Side-chain swaps in a minibinder against holo-[acyl-carrier-protein] synthase

The target was the holo-[acyl-carrier-protein] synthase of Nitrosomonas eutropha, an enzyme that attaches the phosphopantetheine arm to acyl carrier protein. The site lay on its helices and adjoining loops, where aromatic and aliphatic side chains mingled with charged ones, mostly arginines.

Target sequence: MIYGIGTDLVDPARIAGSLERYGERFARRVLADSEWSEYVRQTRPEVFLAKRFAAKEAFSKAVGTGLRTPVMFGNIAVQHDTQGKPYFEFHQELIDWIGQRGIVSHHLSISDELTLASAFVVLEK

Starting minibinder, 75 residues: HNLTEEEQQDIVDLVIMALIIFHMNGGLAKTDEAMVEQGVEFLRDEDGIPDSPVIRELARRGLRAFKRFVAEANQ

Predicted structure:
Amino acid sequence: MIYGIGTDLVDPARIAGSLERYGERFARRVLADSEWSEYVRQTRPEVFLAKRFAAKEAFSKAVGTGLRTPVMFGNIAVQHDTQGKPYFEFHQELIDWIGQRGIVSHHLSISDELTLASAFVVLEK
Amino acid sequence: HNLTEEEQQDIVDLVIMALIIFHMNGGLAKTDEAMVEQGVEFLRDEDGIPDSPVIRELARRGLRAFKRFVAEANQ
């Protein structure tokens, strides 16, 4: 049964502007700690961040609260399996919060095409 | 607590970045006063910076800088 769905689109150029002004301080507000080592290896950090921003924002829409504690970017990590498929890892506080709402599974799809990063999230109860 | 000019600018930057995030995700409030509230609450919840009159004045400064940033990006 569907609990909620969310989608988001992010223009990497808007991320690039924030990176130019605030550097790693901005990246730190978008990324969970576990995502940092992958981020620093990126040749196109604005694209990487745009994908992560879109995924986490789509999640916040799917849960229905938007960004508010514990649904914050630092509590959400995007990882990839051996086939390159993205999935979420959550900080324990957010795991507990999700469970209290009866959410039993989540699905994530991330794409980039032309100039935009997009993400779709489906949550099941 | 007396904040140095550098500490004040760091807080202002944190507010600007919070407002940029809300702007990008479509969750930015509609009024200046509500945007200041969003920034102050974000600082409290994510940075551990408590609400105070000094912090609110820095958040208003951050809102003005955020508006210039958005205006420049749209040119």

At the start, the binder's first helix laid I16, M17, I21, M24 and N25 along a target surface that included I15, Y22, F26, F53, E57 and F73, while its second helix met target R29 and M72. All structures and effects on binding described here were computed, and none was measured in a laboratory. Each variant was made from the running best and compared with it, and swaps always refer to binder residues.

1. N25A was predicted to bind far more tightly than the starting design. The asparagine, in the first helix, had rested against target F53 and E57 and formed a hydrogen bond to E57. Alanine gave up that bond but still touched both residues, and binder I21 gained contact with target R29. A small side chain probably fitted this spot better. The variant became the running best.

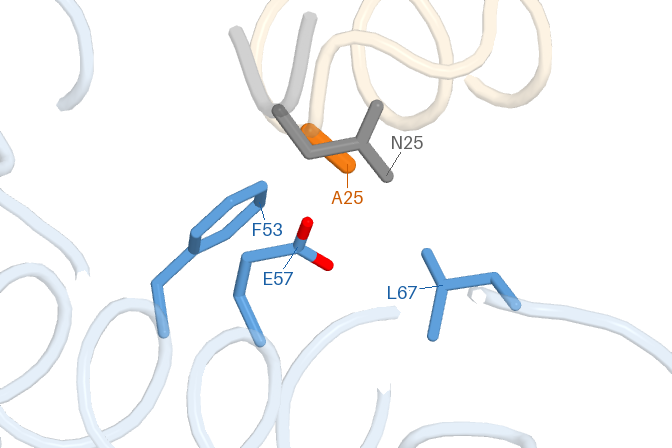
N25A beside target F53, E57 and L67, with the old side chain gray, the new one orange and target residues blue. Dashes in these pictures mark polar contacts in a single prediction; the text follows the consensus of the predictions, so the two can differ.

2. D10Y + E46Y was computed to be unfavorable. In the first helix, Y10 kept the backbone hydrogen bond to target R25 and leaned against that residue. In the second, Y46 retained contact with target M72, reached target R29 and hydrogen-bonded to its backbone, while binder I21 lost touch with R29. Removing acidic groups near arginines may have outweighed the new contacts, though neither swap was tested alone.

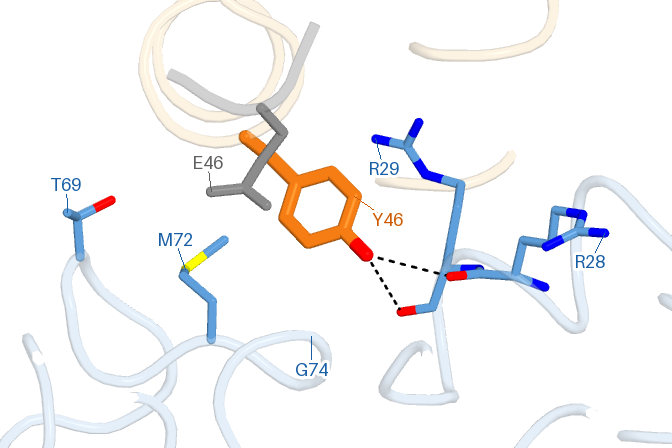
E46Y with target R29, T69, M72 and their neighbors.

3. F42W + D47H, both in the second helix, was expected to be a weaker binder. F42 had touched target R29 and M72, whereas tryptophan kept only M72. D47 had formed a salt bridge with R29, which histidine merely grazed, and binder D10 lost its backbone hydrogen bond to target R25. A looser hold on R29 was a plausible cause, to which either swap could have contributed.

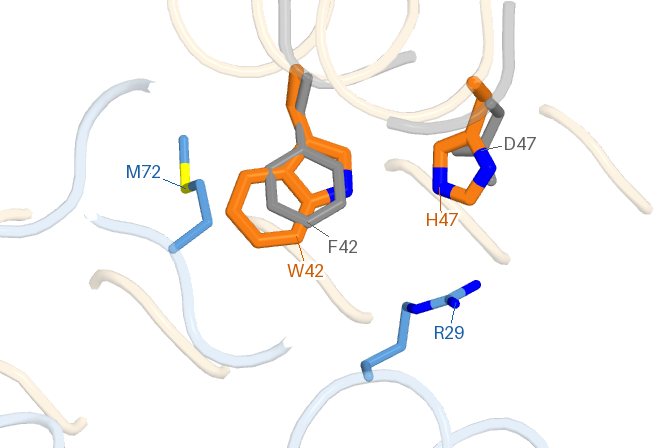
F42W + D47H next to target R29 and M72.

4. M17L + E46F was predicted to bind much more weakly. M17, in the first helix, had lain against target Y22, R25 and F26; the branched leucine exchanged F26 for R29. At binder position 46, phenylalanine met target R29 instead of M72. Binder I20 gained contact with target Y22 as binder D13 lost it, and the backbone bond from binder D10 to target R25 disappeared. Methionine's reach toward F26 may have mattered, but the effects of the swaps could not be separated.

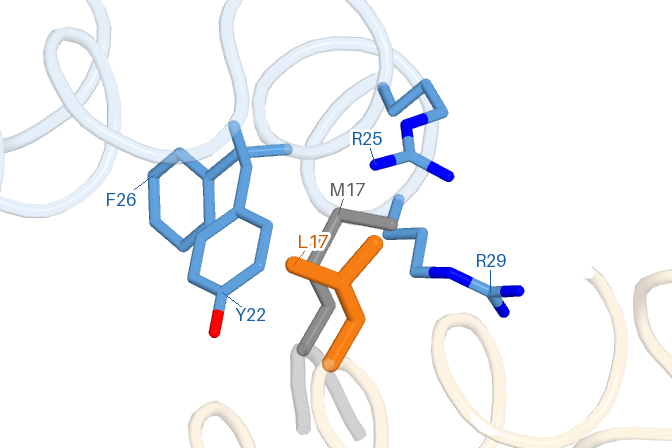
M17L among target Y22, R25, F26 and R29.

5. The first-helix swap M24D was computed to be strongly unfavorable. Methionine had contacted target R14, I15 and F53. Aspartate formed a salt bridge with R14 and stayed against F53 but no longer reached I15, and binder I21 lost contact with target F26. The salt bridge apparently could not repay the cost of placing a short, charged side chain on a largely nonpolar patch.

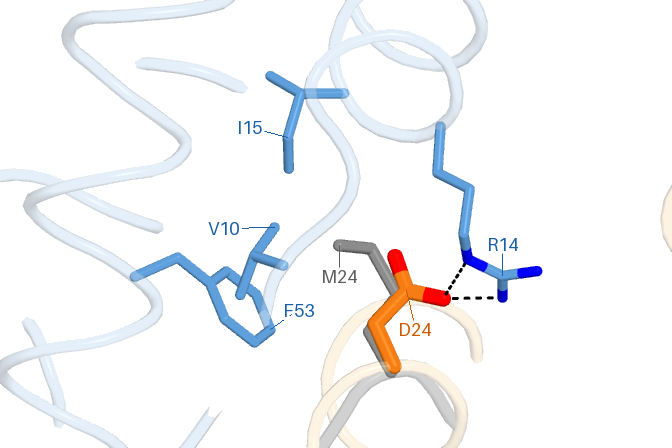
M24D with target V10, R14, I15 and F53.

6. With M24R + E46D, the design was expected to be a far weaker binder. It could not be placed reliably on the target, so no new contacts could be described. Arginine would have brought a positive charge near target R14 and I15, and aspartate would have shortened the side chain that touched target M72, but both explanations remained conjecture.

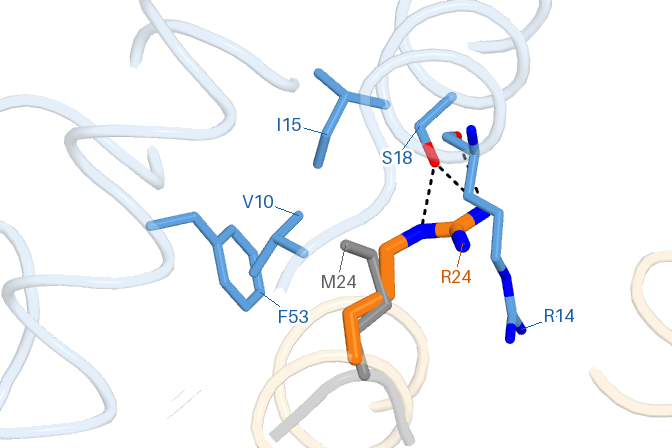
M24R shown with target R14, I15, F53 and nearby residues.

7. L14D + G27Q was predicted to bind more tightly. L14, in the first helix, had only brushed target R25 and R29, whereas aspartate formed salt bridges with both. G27, in the following loop, had made no lasting contact; glutamine lay against target G66 and L67 and hydrogen-bonded to target E57 and the L67 backbone. Binder E72 also gained a salt bridge with target R21. Charge pairing, the new loop contact or both could have accounted for the gain, and the swaps joined N25A in the running best.

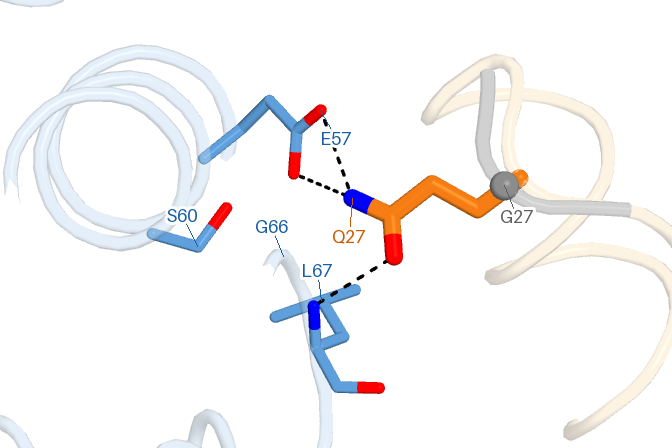
G27Q beside target E57, S60, G66 and L67.

8. D10L left predicted binding about the same. Leucine lost the aspartate's salt bridge with target R25 but preserved the backbone hydrogen bond. With binder D13 and D14 also paired with that arginine, the charge at position 10 was perhaps redundant. The running best kept D10.

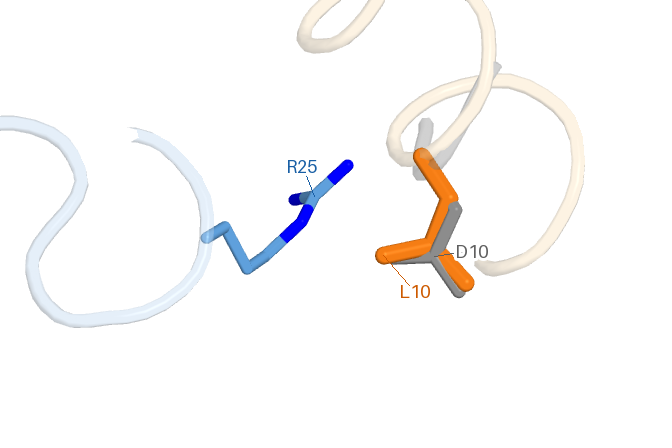
D10L next to target R25.

9. M24Q was computed to be unfavorable. Glutamine maintained contact with target R14 and F53 but, like aspartate earlier, lost I15. Elsewhere, binder Q27 gained a hydrogen bond to target S60, and binder E72 lost its salt bridge with target R21. Because glutamine is neutral and close to methionine in length, the result suggested that nonpolar character mattered here.

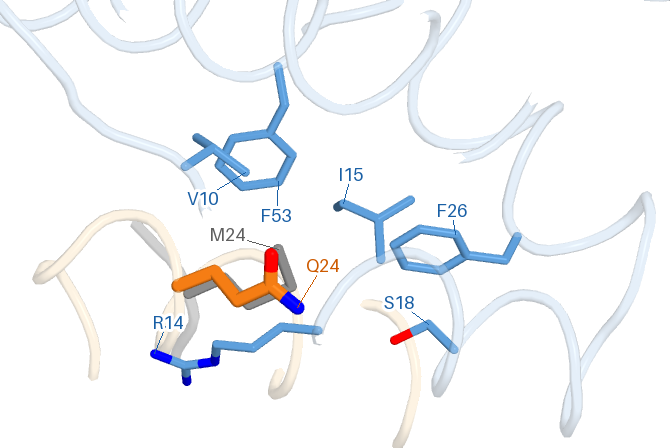
M24Q amid target residues including R14, I15, F26 and F53.

10. A25K was expected to give a much weaker binder. Alanine had sat against target F53 and E57, but with lysine the prediction settled on no dependable arrangement of the complex. There were thus no new contacts to interpret, although a long side chain might have been hard to accommodate where alanine fitted.

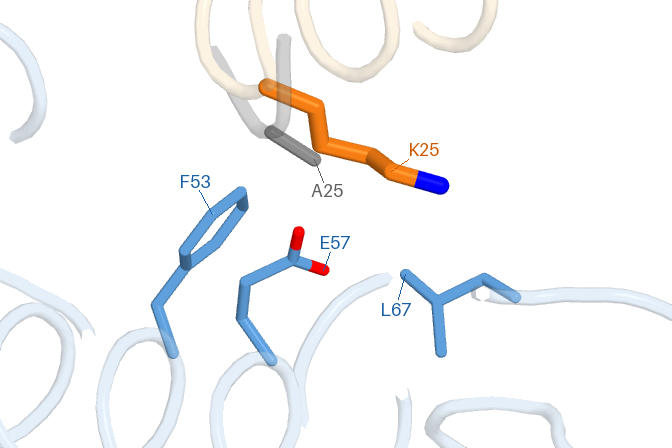
A25K shown with target F53, E57 and L67.

11. The F22H variant was predicted to bind more weakly. At this first-helix position, both rings made only glancing contact with target L67. Binder Q27 gained a hydrogen bond to target S60, and binder I21 lost contact with target R29. The direct contacts did not explain the outcome; phenylalanine may have helped support the binder's own fold.

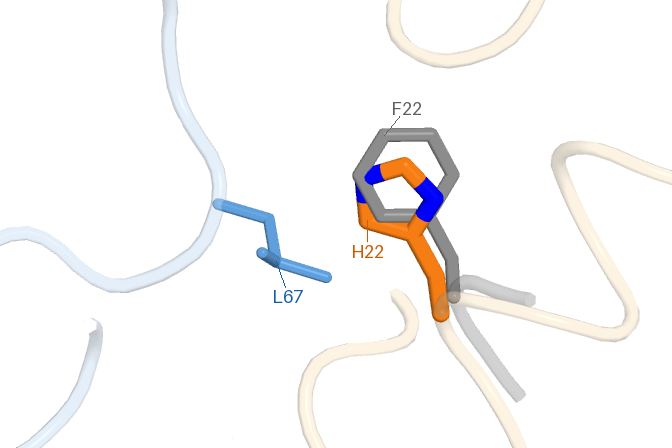
F22H near target L67.

12. I21L + F69V was computed to be roughly neutral. Leucine, in the first helix, met the same target residues as isoleucine: F26, R29, F53 and F73. Valine, in the third, preserved the phenylalanine's contact with target R21, and binder D10 settled against target R25. Both positions seemed to tolerate another nonpolar side chain, at least in combination. Neither swap was carried forward.

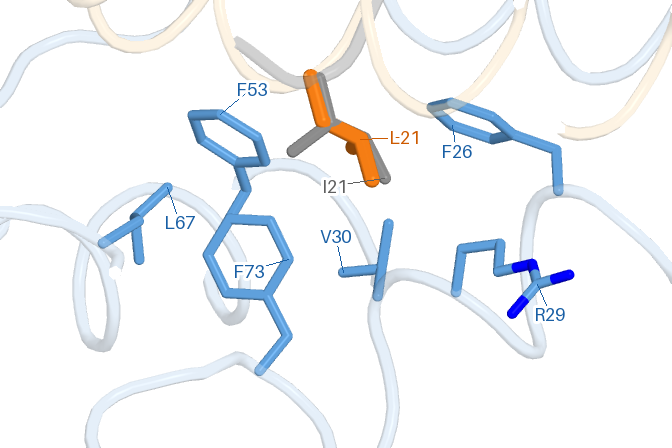
I21L among target F26, R29, F53, F73 and their neighbors.

13. A25N + D45L was predicted to bind far more weakly. Asparagine touched target F53, E57 and L67 and recovered its hydrogen bond to E57, while binder Q27 lost its own bond to E57 and binder I21 parted from target R29. In the second helix, D45 had rested on and hydrogen-bonded to target T69, which leucine scarcely reached. The result agreed with the preference for alanine in variant 1, though D45L may have shared the cost.

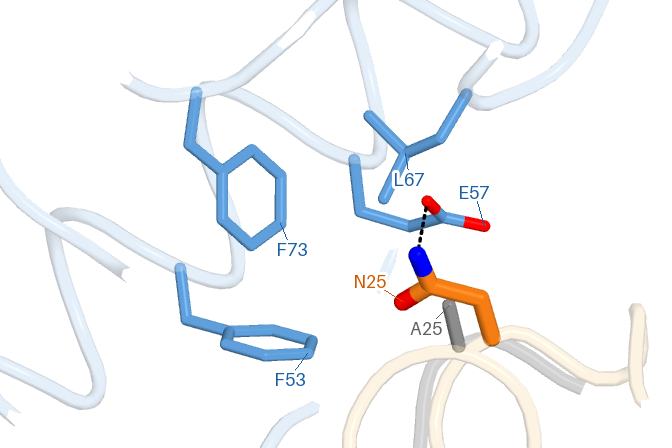
A25N with target F53, E57, L67 and F73.

14. I16A was expected to yield a stronger binder. Alanine, in the first helix, touched target Y22 as isoleucine had. Around it, binder D10, M17 and F69 gained contact with target R25, R29 and S18, respectively, while binder A25 eased away from target F53 and E57 and binder Q27 lost its hydrogen bond to E57. Less bulk against Y22 may have let the binder seat itself differently. The swap entered the running best.

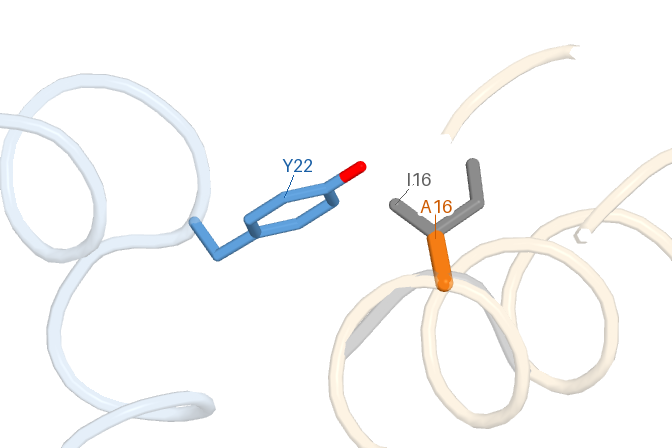
I16A beside target Y22.

15. D45E made no appreciable difference to predicted binding. Aspartate had lain against target T69, whereas the longer glutamate kept the charge but hardly met that residue. Close contact there appeared to count for little, and the running best retained D45.

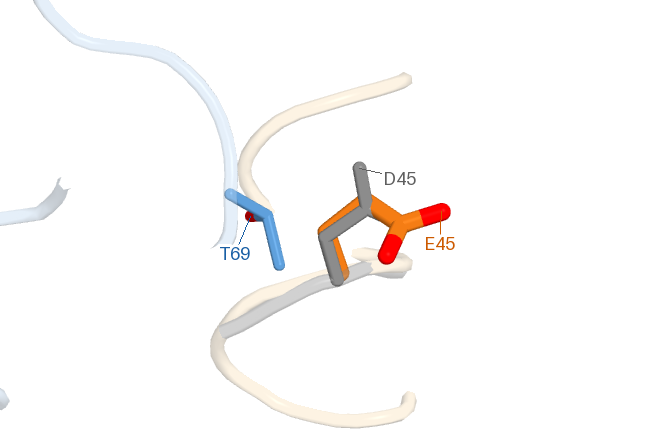
D45E near target T69.

16. D47Q was computed to be unfavorable. The salt bridge with target R29 gave way to a faint contact. Binder A25 returned to target F53, and binder D10 no longer nestled against target R25. As with histidine in variant 3, the likely cost was the missing negative charge opposite R29, this time seen with a single swap.

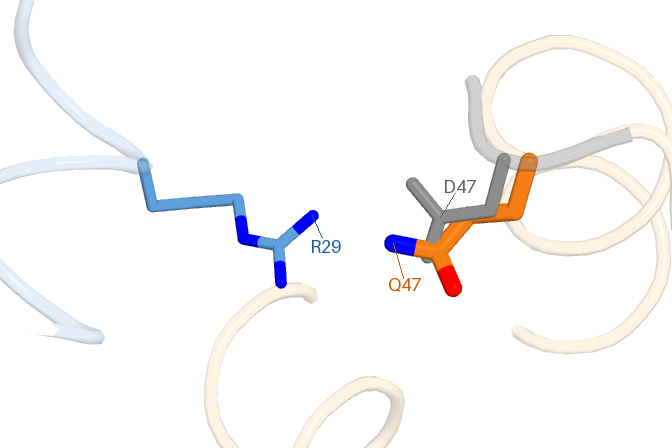
D47Q next to target R29.

17. A25K, now on a running best containing I16A, was predicted to bind much more weakly. Alanine had only skimmed target F53, E57 and L67. Lysine pressed against E57 and L67 and formed a salt bridge with E57, but binder M17 and I21 lost contact with target R29, and I21 also lost target F73. The long side chain probably displaced the first helix, at a cost greater than the ion pair returned.

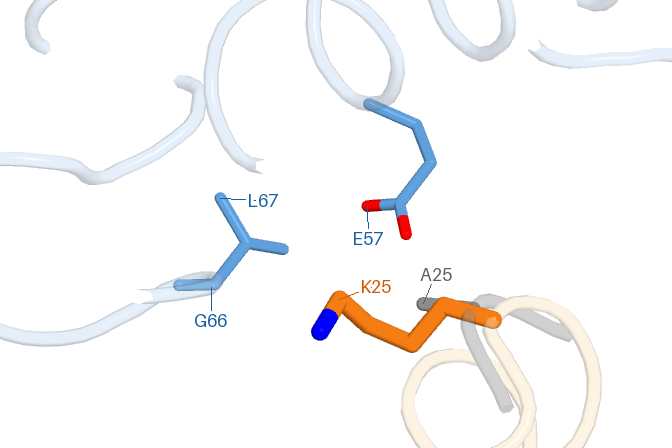
A25K with target E57, G66 and L67.

The overall best was variant 14, which carried L14D + I16A + N25A + G27Q. It was predicted to bind far more tightly than the starting design, and its interface was modelled with confidence.

Final sequence: HNLTEEEQQDIVDDVAMALIIFHMAGQLAKTDEAMVEQGVEFLRDEDGIPDSPVIRELARRGLRAFKRFVAEANQ

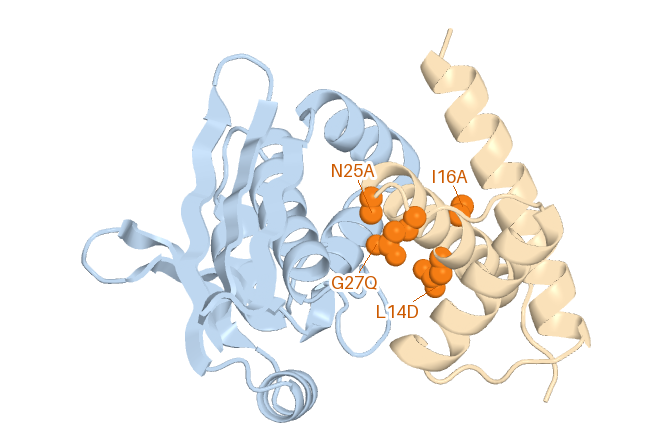
The whole final complex, with the target pale blue, the binder pale orange and the side chains that differ from the start as orange spheres.

Against this target, the predictions favored a nonpolar face on the first helix, bordered by acidic residues. Binder M17 lay against target Y22 and F26, binder I21 against target F26, F53 and F73, and binder M24 against target I15 and F53, with leucine apparently acceptable at position 21. Binder D13, D14 and D47 answered the charges of target R25 and R29, whereas the charge of D10 was dispensable. At the edges, binder F42 and E46 met target M72, binder F69 and E72 met target R21, and binder Q27, favored jointly with D14, reached the target loop at G66 and L67.

The predictions also favored alanine at binder positions 16 and 25, and phenylalanine over histidine at 22. They disfavored polar or charged side chains at 24, larger polar ones at 25, and removal of the acid at 47. At positions 24 and 25, even a new salt bridge did not make up for an apparently poorer fit to the surrounding surface.